# Fitting a small helical binder to ribosomal protein uL23

This site on uL23, a large ribosomal subunit protein from Bifidobacterium longum, mixes oily side chains with charged ones and exposed backbone. A binder has to cover the nonpolar surface while offering partners to any polar groups it takes away from water.

The target sequence: MVAIHKPAHDVILKPVVSEKSYAASDRGQYTFVVAPDANKVQIKQAIEEIFKVKVTNVNTLNRAGKKQRTRTGFGQRASQKRAIVTVAEGQTIDIFGN

The starting binder, 81 residues long: SSEIDEEIEMLLENFEKLSSPALVFFLGRIVKYSMPYQKRRTRRLIRRIRRKLEREIAAGSKKAKELYKELMALRERLENQ

Predicted complex (target, then binder):
């Protein structure tokens, strides 16, 4: 039973763009920033809905917010929840151009 | 609201690395939640995506034609808020 349905735009917030996430895409793994209250089932369902792929695995992790210079000298961004999504063999998500 | 500003900036900063399908999807979230003060930056992002899609359409991409229709719908949605 799905506990609470969230629209896909409320679950998947933005892509993670880095050399590491780009390289992982060659292995069928894709990294996103997700809503802090999203669970693995919601993330799987959202990705399958958006990209029309089969998700075989979801790993989640939290990242501490980065400190940033502000007008008062320092501040800290809110922490992020990230998900690494693995898709079925032979499938891809078209995140990075080419 | 400040989260939407960060999302707009992330797409603009990573524009060349992201695919057109990705840009259009994440733009959809930005349009859905944009506040009035964010409309100018969101229009800028839409124009940049439109130019990218126009080049892809000129290169023969059928997918880009589909994405162009989605982009125009998102622009209309933004302007009717």
């Amino acid at each position: 039973m799905v506990a609470i349905h969230k629209p896909a735009h409320d679950v998947i917030l933005k892509p993670v763009v880095s050399e590491k996430s780009y390289a992982a895409s060659d292995r069928g793994q894709y990294t996103f920033v997700v809503a802090p209250d999203a669970n693995k089932v919601q993330i799987k369902q959202a990705i399958e809905e958006i990209f029309k792929v089969k998700v075989t695995n979801v790993n989640t992790l939290n990242r501490a917010g980065k400190k940033q210079r502000t007008r008062t000298g320092f501040g800290q961004r809110a922490s992020q929840k990230r998900a690494i999504v693995t898709v079925a063999e032979g499938q891809t998500i078209d995140i990075f151009g080419n | 609201s400040s989260e939407i500003d960060e999302e707009i900036e992330m797409l603009l900063e990573n524009f060349e690395k992201l695919s057109s399908p990705a840009l259009v999807f994440f733009l959809g979230r930005i349009v859905k939640y944009s506040m009035p003060y964010q409309k100018r930056r969101t229009r800028r992002l839409i124009r940049r995506i439109r130019r990218k899609l126009e080049r892809e359409i000129a290169a023969g991409s059928k997918k880009a034609k589909e994405l162009y229709k989605e982009l125009m719908a998102l622009r209309e949605r933004l302007e009717n808020q």

Nothing here is measured at the bench: the structures and the effects on binding are all computed. Each mutant is made from the best design so far, the incumbent, and compared with it.

## The two contact helices and their linking loop

Does a mutant with M10I and F25L outperform the starting binder? No, its predicted binding is on par. Ile10 lies against target Lys14 and Pro15, as methionine does. Leu25 keeps target His9 and Ile50, trades Ile12 for Phe51, and loses a backbone hydrogen bond to His9. These nonpolar swaps seem tolerable together, but neither is kept.

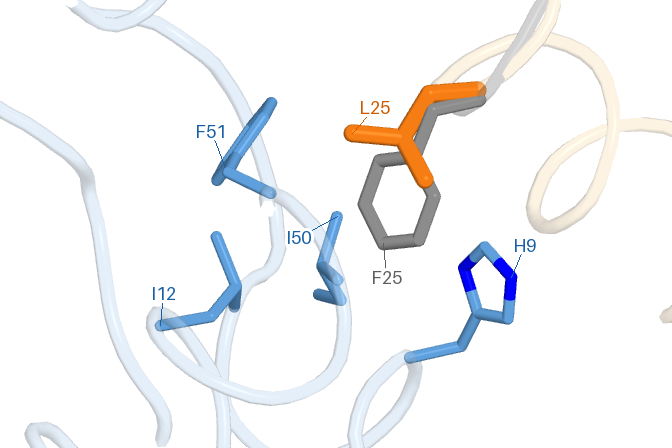
F25L, with the old side chain in gray, the new one in orange, and target His9, Ile12, Ile50 and Phe51 in blue. In every panel, a dashed line is a polar contact in that particular model; some don't hold up in repeat predictions, and the text doesn't count them.

With E7F and S19Y, would the complex be more or less stable? Far less stable, the model predicts, and it cannot place the binder reliably. In the incumbent, Glu7 rests against target Lys14, while Ser19, in the linking loop, hydrogen bonds with target Asp94 and Ile95. Tyrosine may be too bulky there, though either substitution could be responsible.

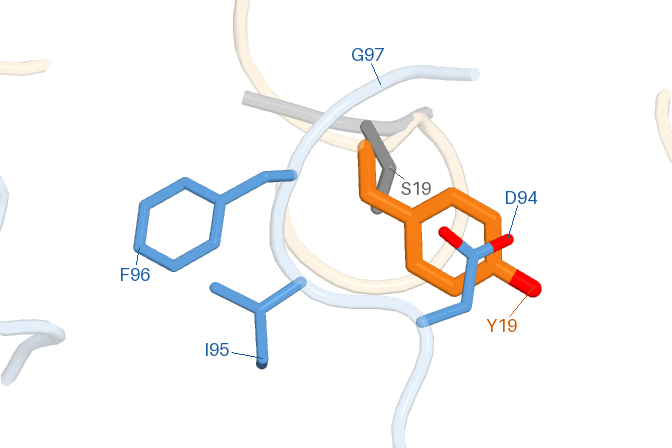
S19Y, laid onto the earlier design's pose, beside target Asp94, Ile95, Phe96 and Gly97.

## Along the target's N-terminal segment

Would R29I compromise the binder's hold? Yes, the hold is expected to weaken. Arg29, on the second helix, forms a salt bridge with target Asp10 and a hydrogen bond to the backbone of His9. Isoleucine still touches target His9 and Leu13 but can make neither polar interaction, which probably explains the loss.

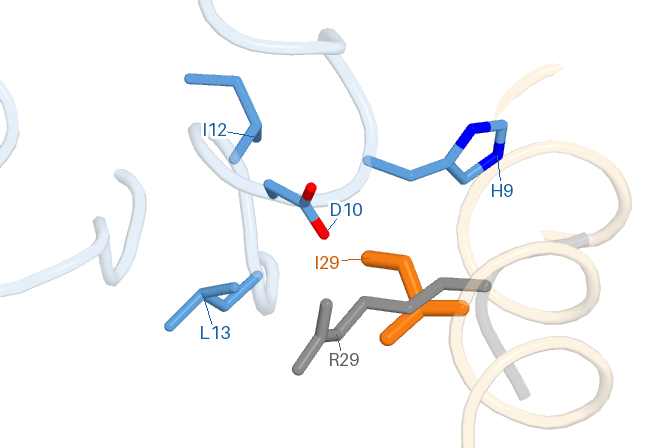
R29I beside target His9, Asp10, Ile12 and Leu13.

Is the pair F26W and R29K deleterious? Yes, predicted binding falls steeply. Binder Phe26 sits among target Ile12, Leu13, Lys14, Pro15 and Phe32. The larger tryptophan loses Ile12, reaches Phe51 and hydrogen bonds to the Leu13 backbone. Lys29 keeps the positive charge, yet lacks arginine's salt bridge and hydrogen bond and only grazes the target. The two effects cannot be separated.

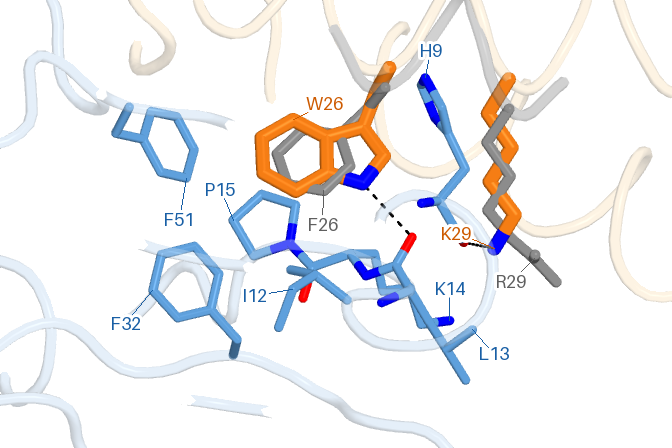
F26W and R29K among target His9, Ile12, Leu13, Lys14, Pro15, Phe32 and Phe51.

Would R29E hurt how the binder sticks? Yes, it is predicted to hurt badly, leaving no dependable bound arrangement. Glutamate puts a negative charge where arginine pairs with target Asp10, so attraction presumably becomes repulsion.

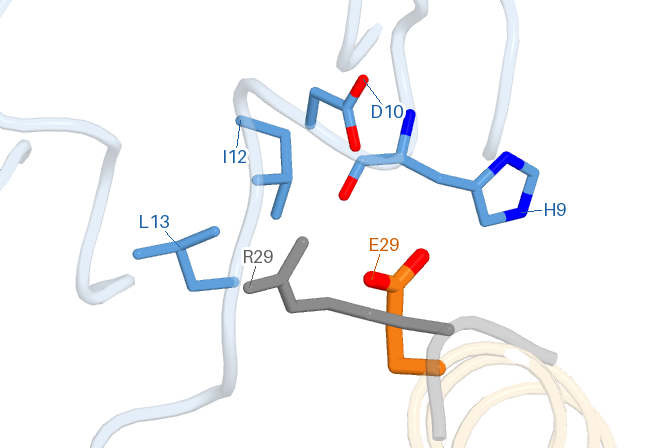
R29E near target His9, Asp10, Ile12 and Leu13.

Does the E7L mutant outperform the incumbent? Yes, it is predicted to bind better, and it becomes the new incumbent. Both side chains lie against target Lys14, although binder Met10 now loses its own contact there. Leucine may be a better match for the hydrocarbon stem of that lysine.

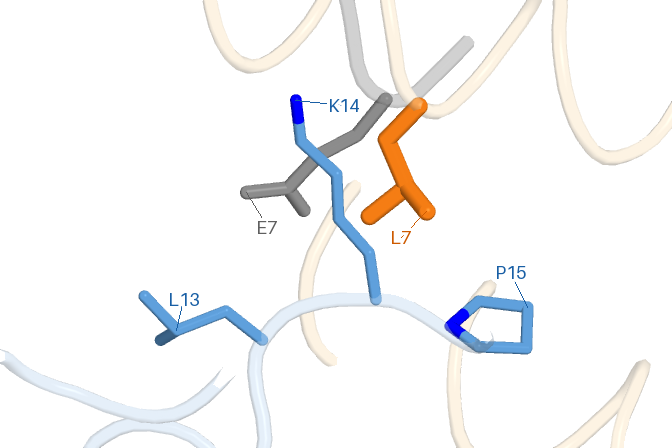
E7L beside target Leu13, Lys14 and Pro15.

If L12I goes in, is the complex more or less stable? It is modelled as about equally stable, so Leu12 stays. Neither side chain at this first-helix position makes lasting contact with the target.

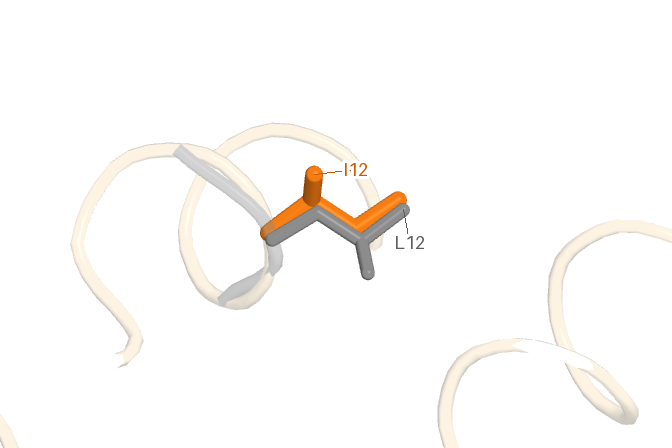
L12I, with no target residue close enough to be drawn.

## Around the linking loop

Would A22F loosen the binder's grip? Yes, the predicted loss is large. Ala22, early in the second helix, tucks against target Ile95. Phenylalanine also reaches target Pro15, Phe32 and Phe51, but binder Leu18 loses Pro15. The ring may crowd a spot that suits a methyl group, so more contact need not mean a better fit.

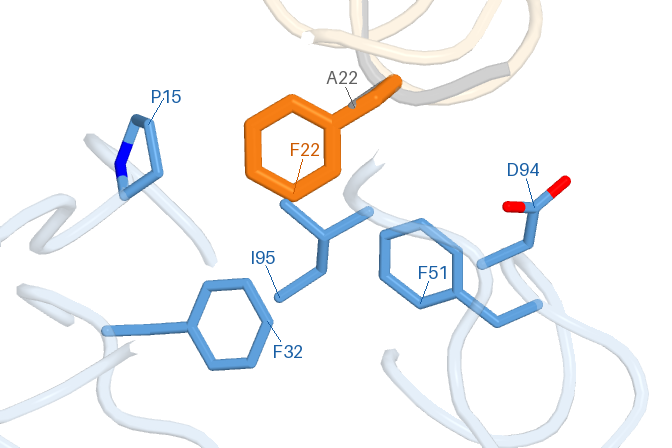
A22F among target Pro15, Phe32, Phe51, Asp94 and Ile95.

Is L18R deleterious to binding? Yes, strongly so in the model. Leu18 covers target Pro15, whereas arginine forms a salt bridge with Asp94 instead. Binder Asn14 also leaves target Val17, and Ser19 loses its backbone-to-backbone hydrogen bond with target Ile95. The new charge pair apparently cannot make up for an unseated loop.

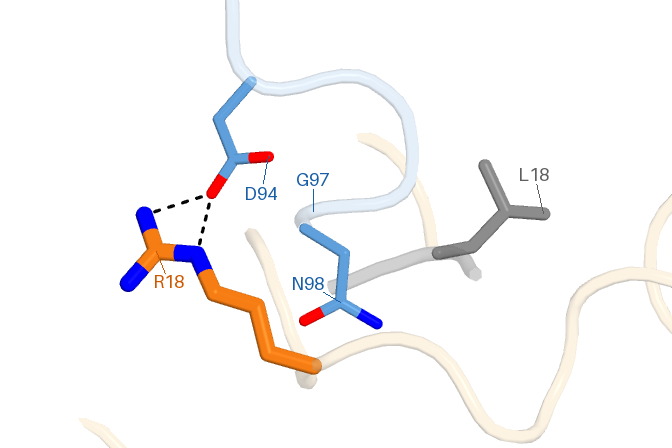
L18R near target Asp94, Gly97 and Asn98, with the old binder laid onto the new pose.

Would S19F hurt the binder's attachment? Yes, the expected damage is severe, and no convincing complex emerges. Serine fits closely against target Asp94 and Ile95 and hydrogen bonds to their backbone. Phenylalanine is much larger and has no hydroxyl. Together with the earlier tyrosine mutant, this suggests a need for a small polar residue.

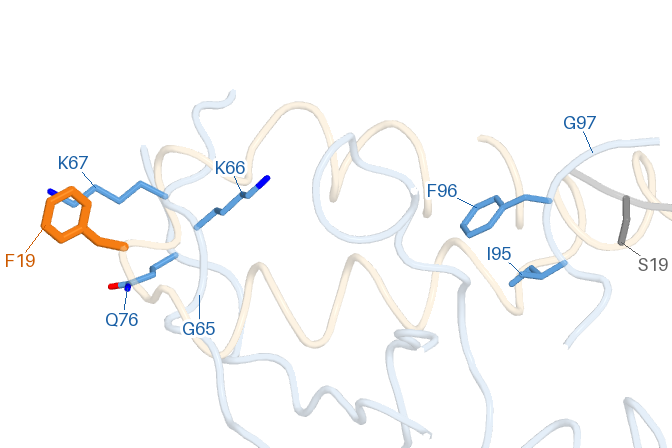
S19F, laid onto the earlier design's pose, near target Gly65, Lys66, Lys67, Gln76, Ile95, Phe96 and Gly97.

## The helix faces

Does F25K bind better than the incumbent? No, it is computed to be on par and is not kept. Phe25 touches target Ala8, His9, Ile12 and Ile50, while lysine lies against Ile50 and Phe51. Binder Lys32 also loses its salt bridge with target Asp10. Lysine's long stem may supply enough nonpolar surface, much as leucine seems to here.

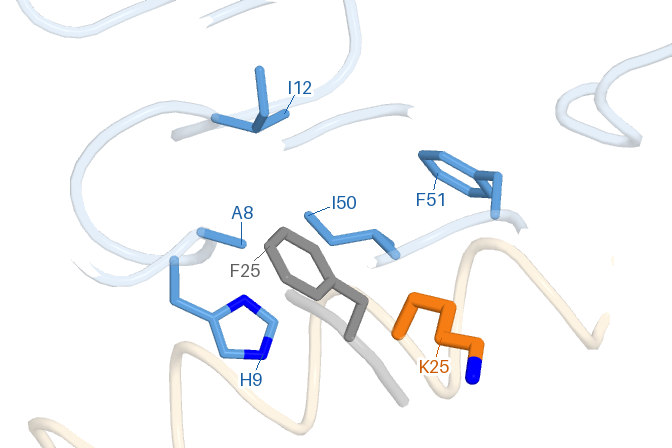
F25K beside target Ala8, His9, Ile12, Ile50 and Phe51.

Would M10L make the complex more or less stable? More stable, by prediction, and it joins E7L in the incumbent. Methionine and leucine both rest on target Pro15, so the contacts do not explain the gain. Shape may matter, since the earlier mutant with isoleucine here, alongside F25L, shows no benefit.

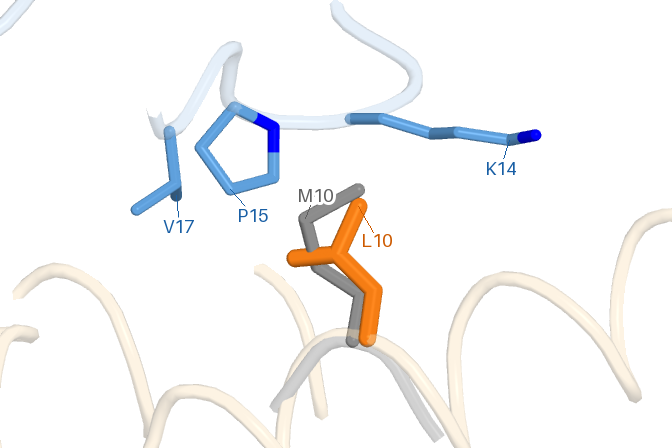
M10L beside target Lys14, Pro15 and Val17.

Is K32R likely to compromise the hold? No, the modelled hold stays about the same, and Lys32 remains. Arginine exchanges lysine's salt bridge with target Asp10 for a hydrogen bond and packing with His9, apparently an even trade.

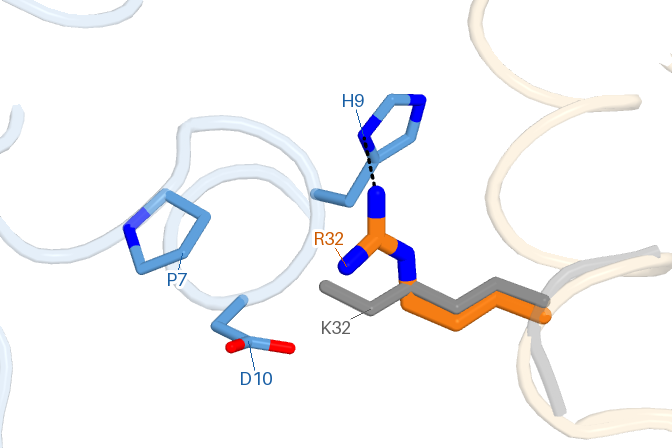
K32R near target Pro7, His9 and Asp10.

Is F26D deleterious? Yes, predicted binding is far worse, and the binder finds no reliable position. The phenylalanine ring covers target Ile12 through Pro15, along with Phe32. Aspartate probably leaves that space unfilled while bringing a charge into largely nonpolar surroundings.

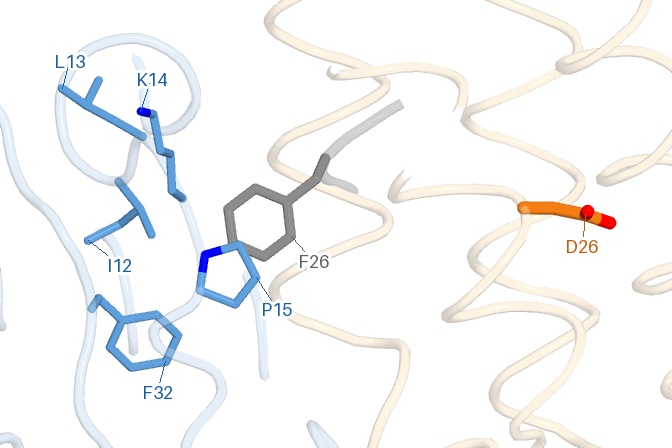
F26D, laid onto the earlier design's pose, among target Ile12, Leu13, Lys14, Pro15 and Phe32.

## The target's C-terminal tail and its surroundings

Would L18F hurt how the binder sticks? Yes, it is predicted to hurt a great deal. In this incumbent, Leu18 touches target Pro15 and Phe96. Phenylalanine keeps both and adds Val17 and Ile95, while binder Asn14 loses target Val17. Being nonpolar is evidently not enough, and the ring may disturb how its neighbours sit.

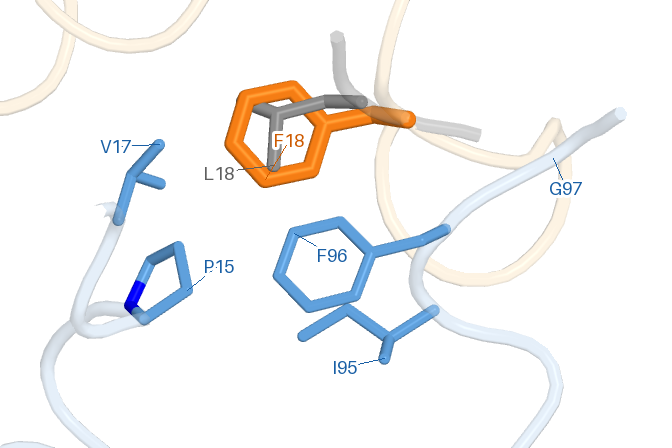
L18F among target Pro15, Val17, Ile95, Phe96 and Gly97.

Does L18H outperform the incumbent? No, it falls far short in the model. The more polar histidine gives up leucine's packing and merely brushes the target's tail. Binder Ser19 loses a hydrogen bond to the target Ile95 backbone, and Asn14 parts from target Val17, as it does with every replacement of Leu18.

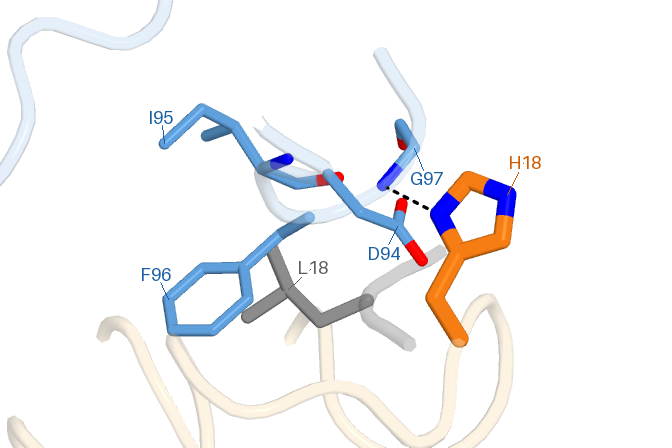
L18H beside target Asp94, Ile95, Phe96 and Gly97, with the old binder laid onto the new pose.

With P21Y and S34A, is the complex more or less stable? It is predicted to be more stable, and both substitutions are carried forward. Pro21 touches target Asp94, whereas tyrosine reaches Ile50 and Phe51 and hydrogen bonds to the Ile50 backbone. Binder Leu18 gains target Ile95 and Lys63 pairs with target Asp94, although Ser19 loses a hydrogen bond and Phe25 loses target Ile12. Position 34 has no persistent contact either way, which makes tyrosine the more visible change, but neither substitution is tested alone.

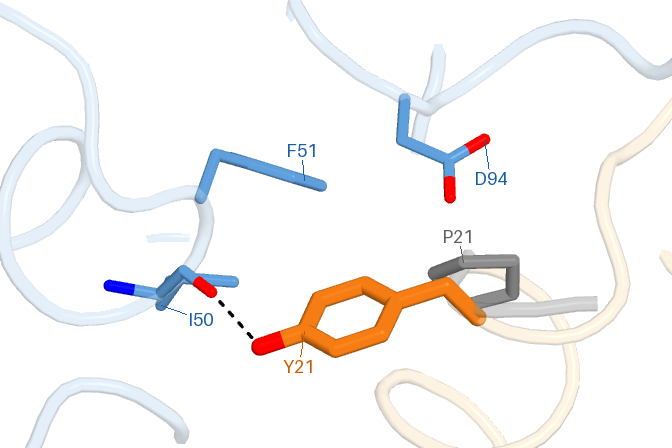
P21Y beside target Ile50, Phe51 and Asp94.

Would K17L with R29Y compromise the hold? Yes, the expected loss is large, with no trustworthy bound structure. Lys17 bonds to target Gly97 through its backbone, which leucine could in principle still do. Tyrosine cannot reproduce Arg29's salt bridge with target Asp10. That fits the other results at position 29, though K17L may contribute.

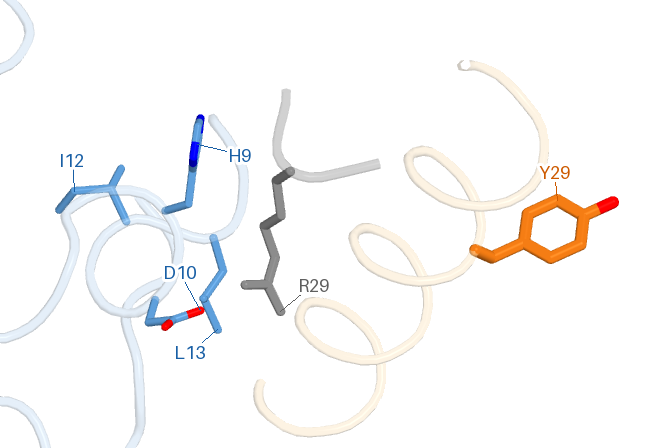
R29Y, laid onto the earlier design's pose, near target His9, Asp10, Ile12 and Leu13.

Is combining E3Y with A22W deleterious? Yes, computed binding is much worse. Glu3 only skims target Leu13 and Lys14, while tyrosine settles against both and bonds to the Leu13 backbone. Trp22 extends beyond target Ile95 to Phe32, Phe51, Ile93 and the Asp94 backbone. Meanwhile, binder Leu18 and Ser19 lose their packing against Ile95, and Ser19 loses a hydrogen bond to Asp94. The resemblance to A22F suggests crowding, though Tyr3's part is unknown.

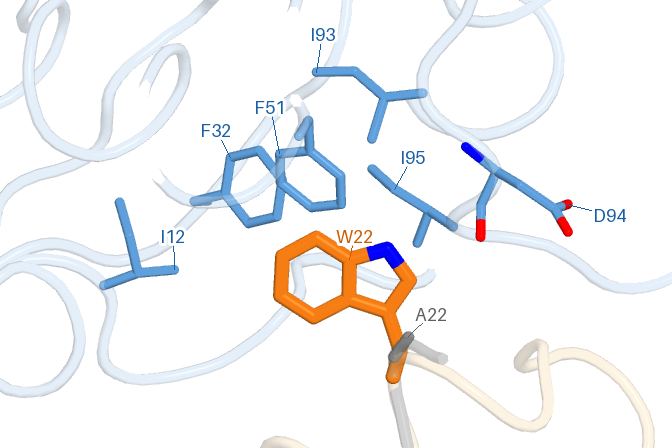
A22W among target Ile12, Phe32, Phe51, Ile93, Asp94 and Ile95.

## The whole interface

The best design carries E7L, M10L, P21Y and S34A. It is predicted to bind far better than the start, with a confidently modelled interface.

Its sequence: SSEIDELIELLLENFEKLSSYALVFFLGRIVKYAMPYQKRRTRRLIRRIRRKLEREIAAGSKKAKELYKELMALRERLENQ

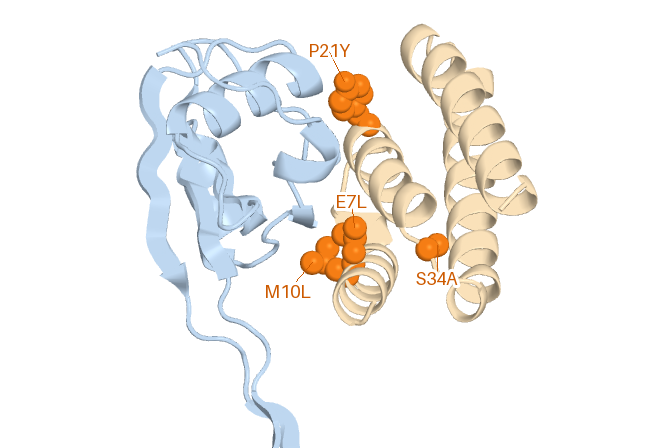
The final complex, with the target in pale blue, the binder in pale orange, and side chains that differ from the start as orange spheres.

The predictions favor a closely fitted nonpolar centre on the binder: leucine at 18 against target Pro15, Ile95 and Phe96, a small alanine at 22, and phenylalanine at 26 over the patch around target Pro15 and Phe32. Polar anchors flank it, with binder Ser19 bonding to target Asp94 and Ile95, and binder Arg29 engaging target Asp10 and the His9 backbone.

Around that centre, they favor leucines at binder positions 7 and 10, against target Lys14 and Pro15, and tyrosine at 21 reaching target Ile50 and Phe51, at least alongside Ala34. Binder positions 25 and 32 appear more forgiving. The changes to avoid, on these predictions, are large rings at 19 or 22, a ring or a positive charge at 18, an acid at 26, and giving up the arginine at 29.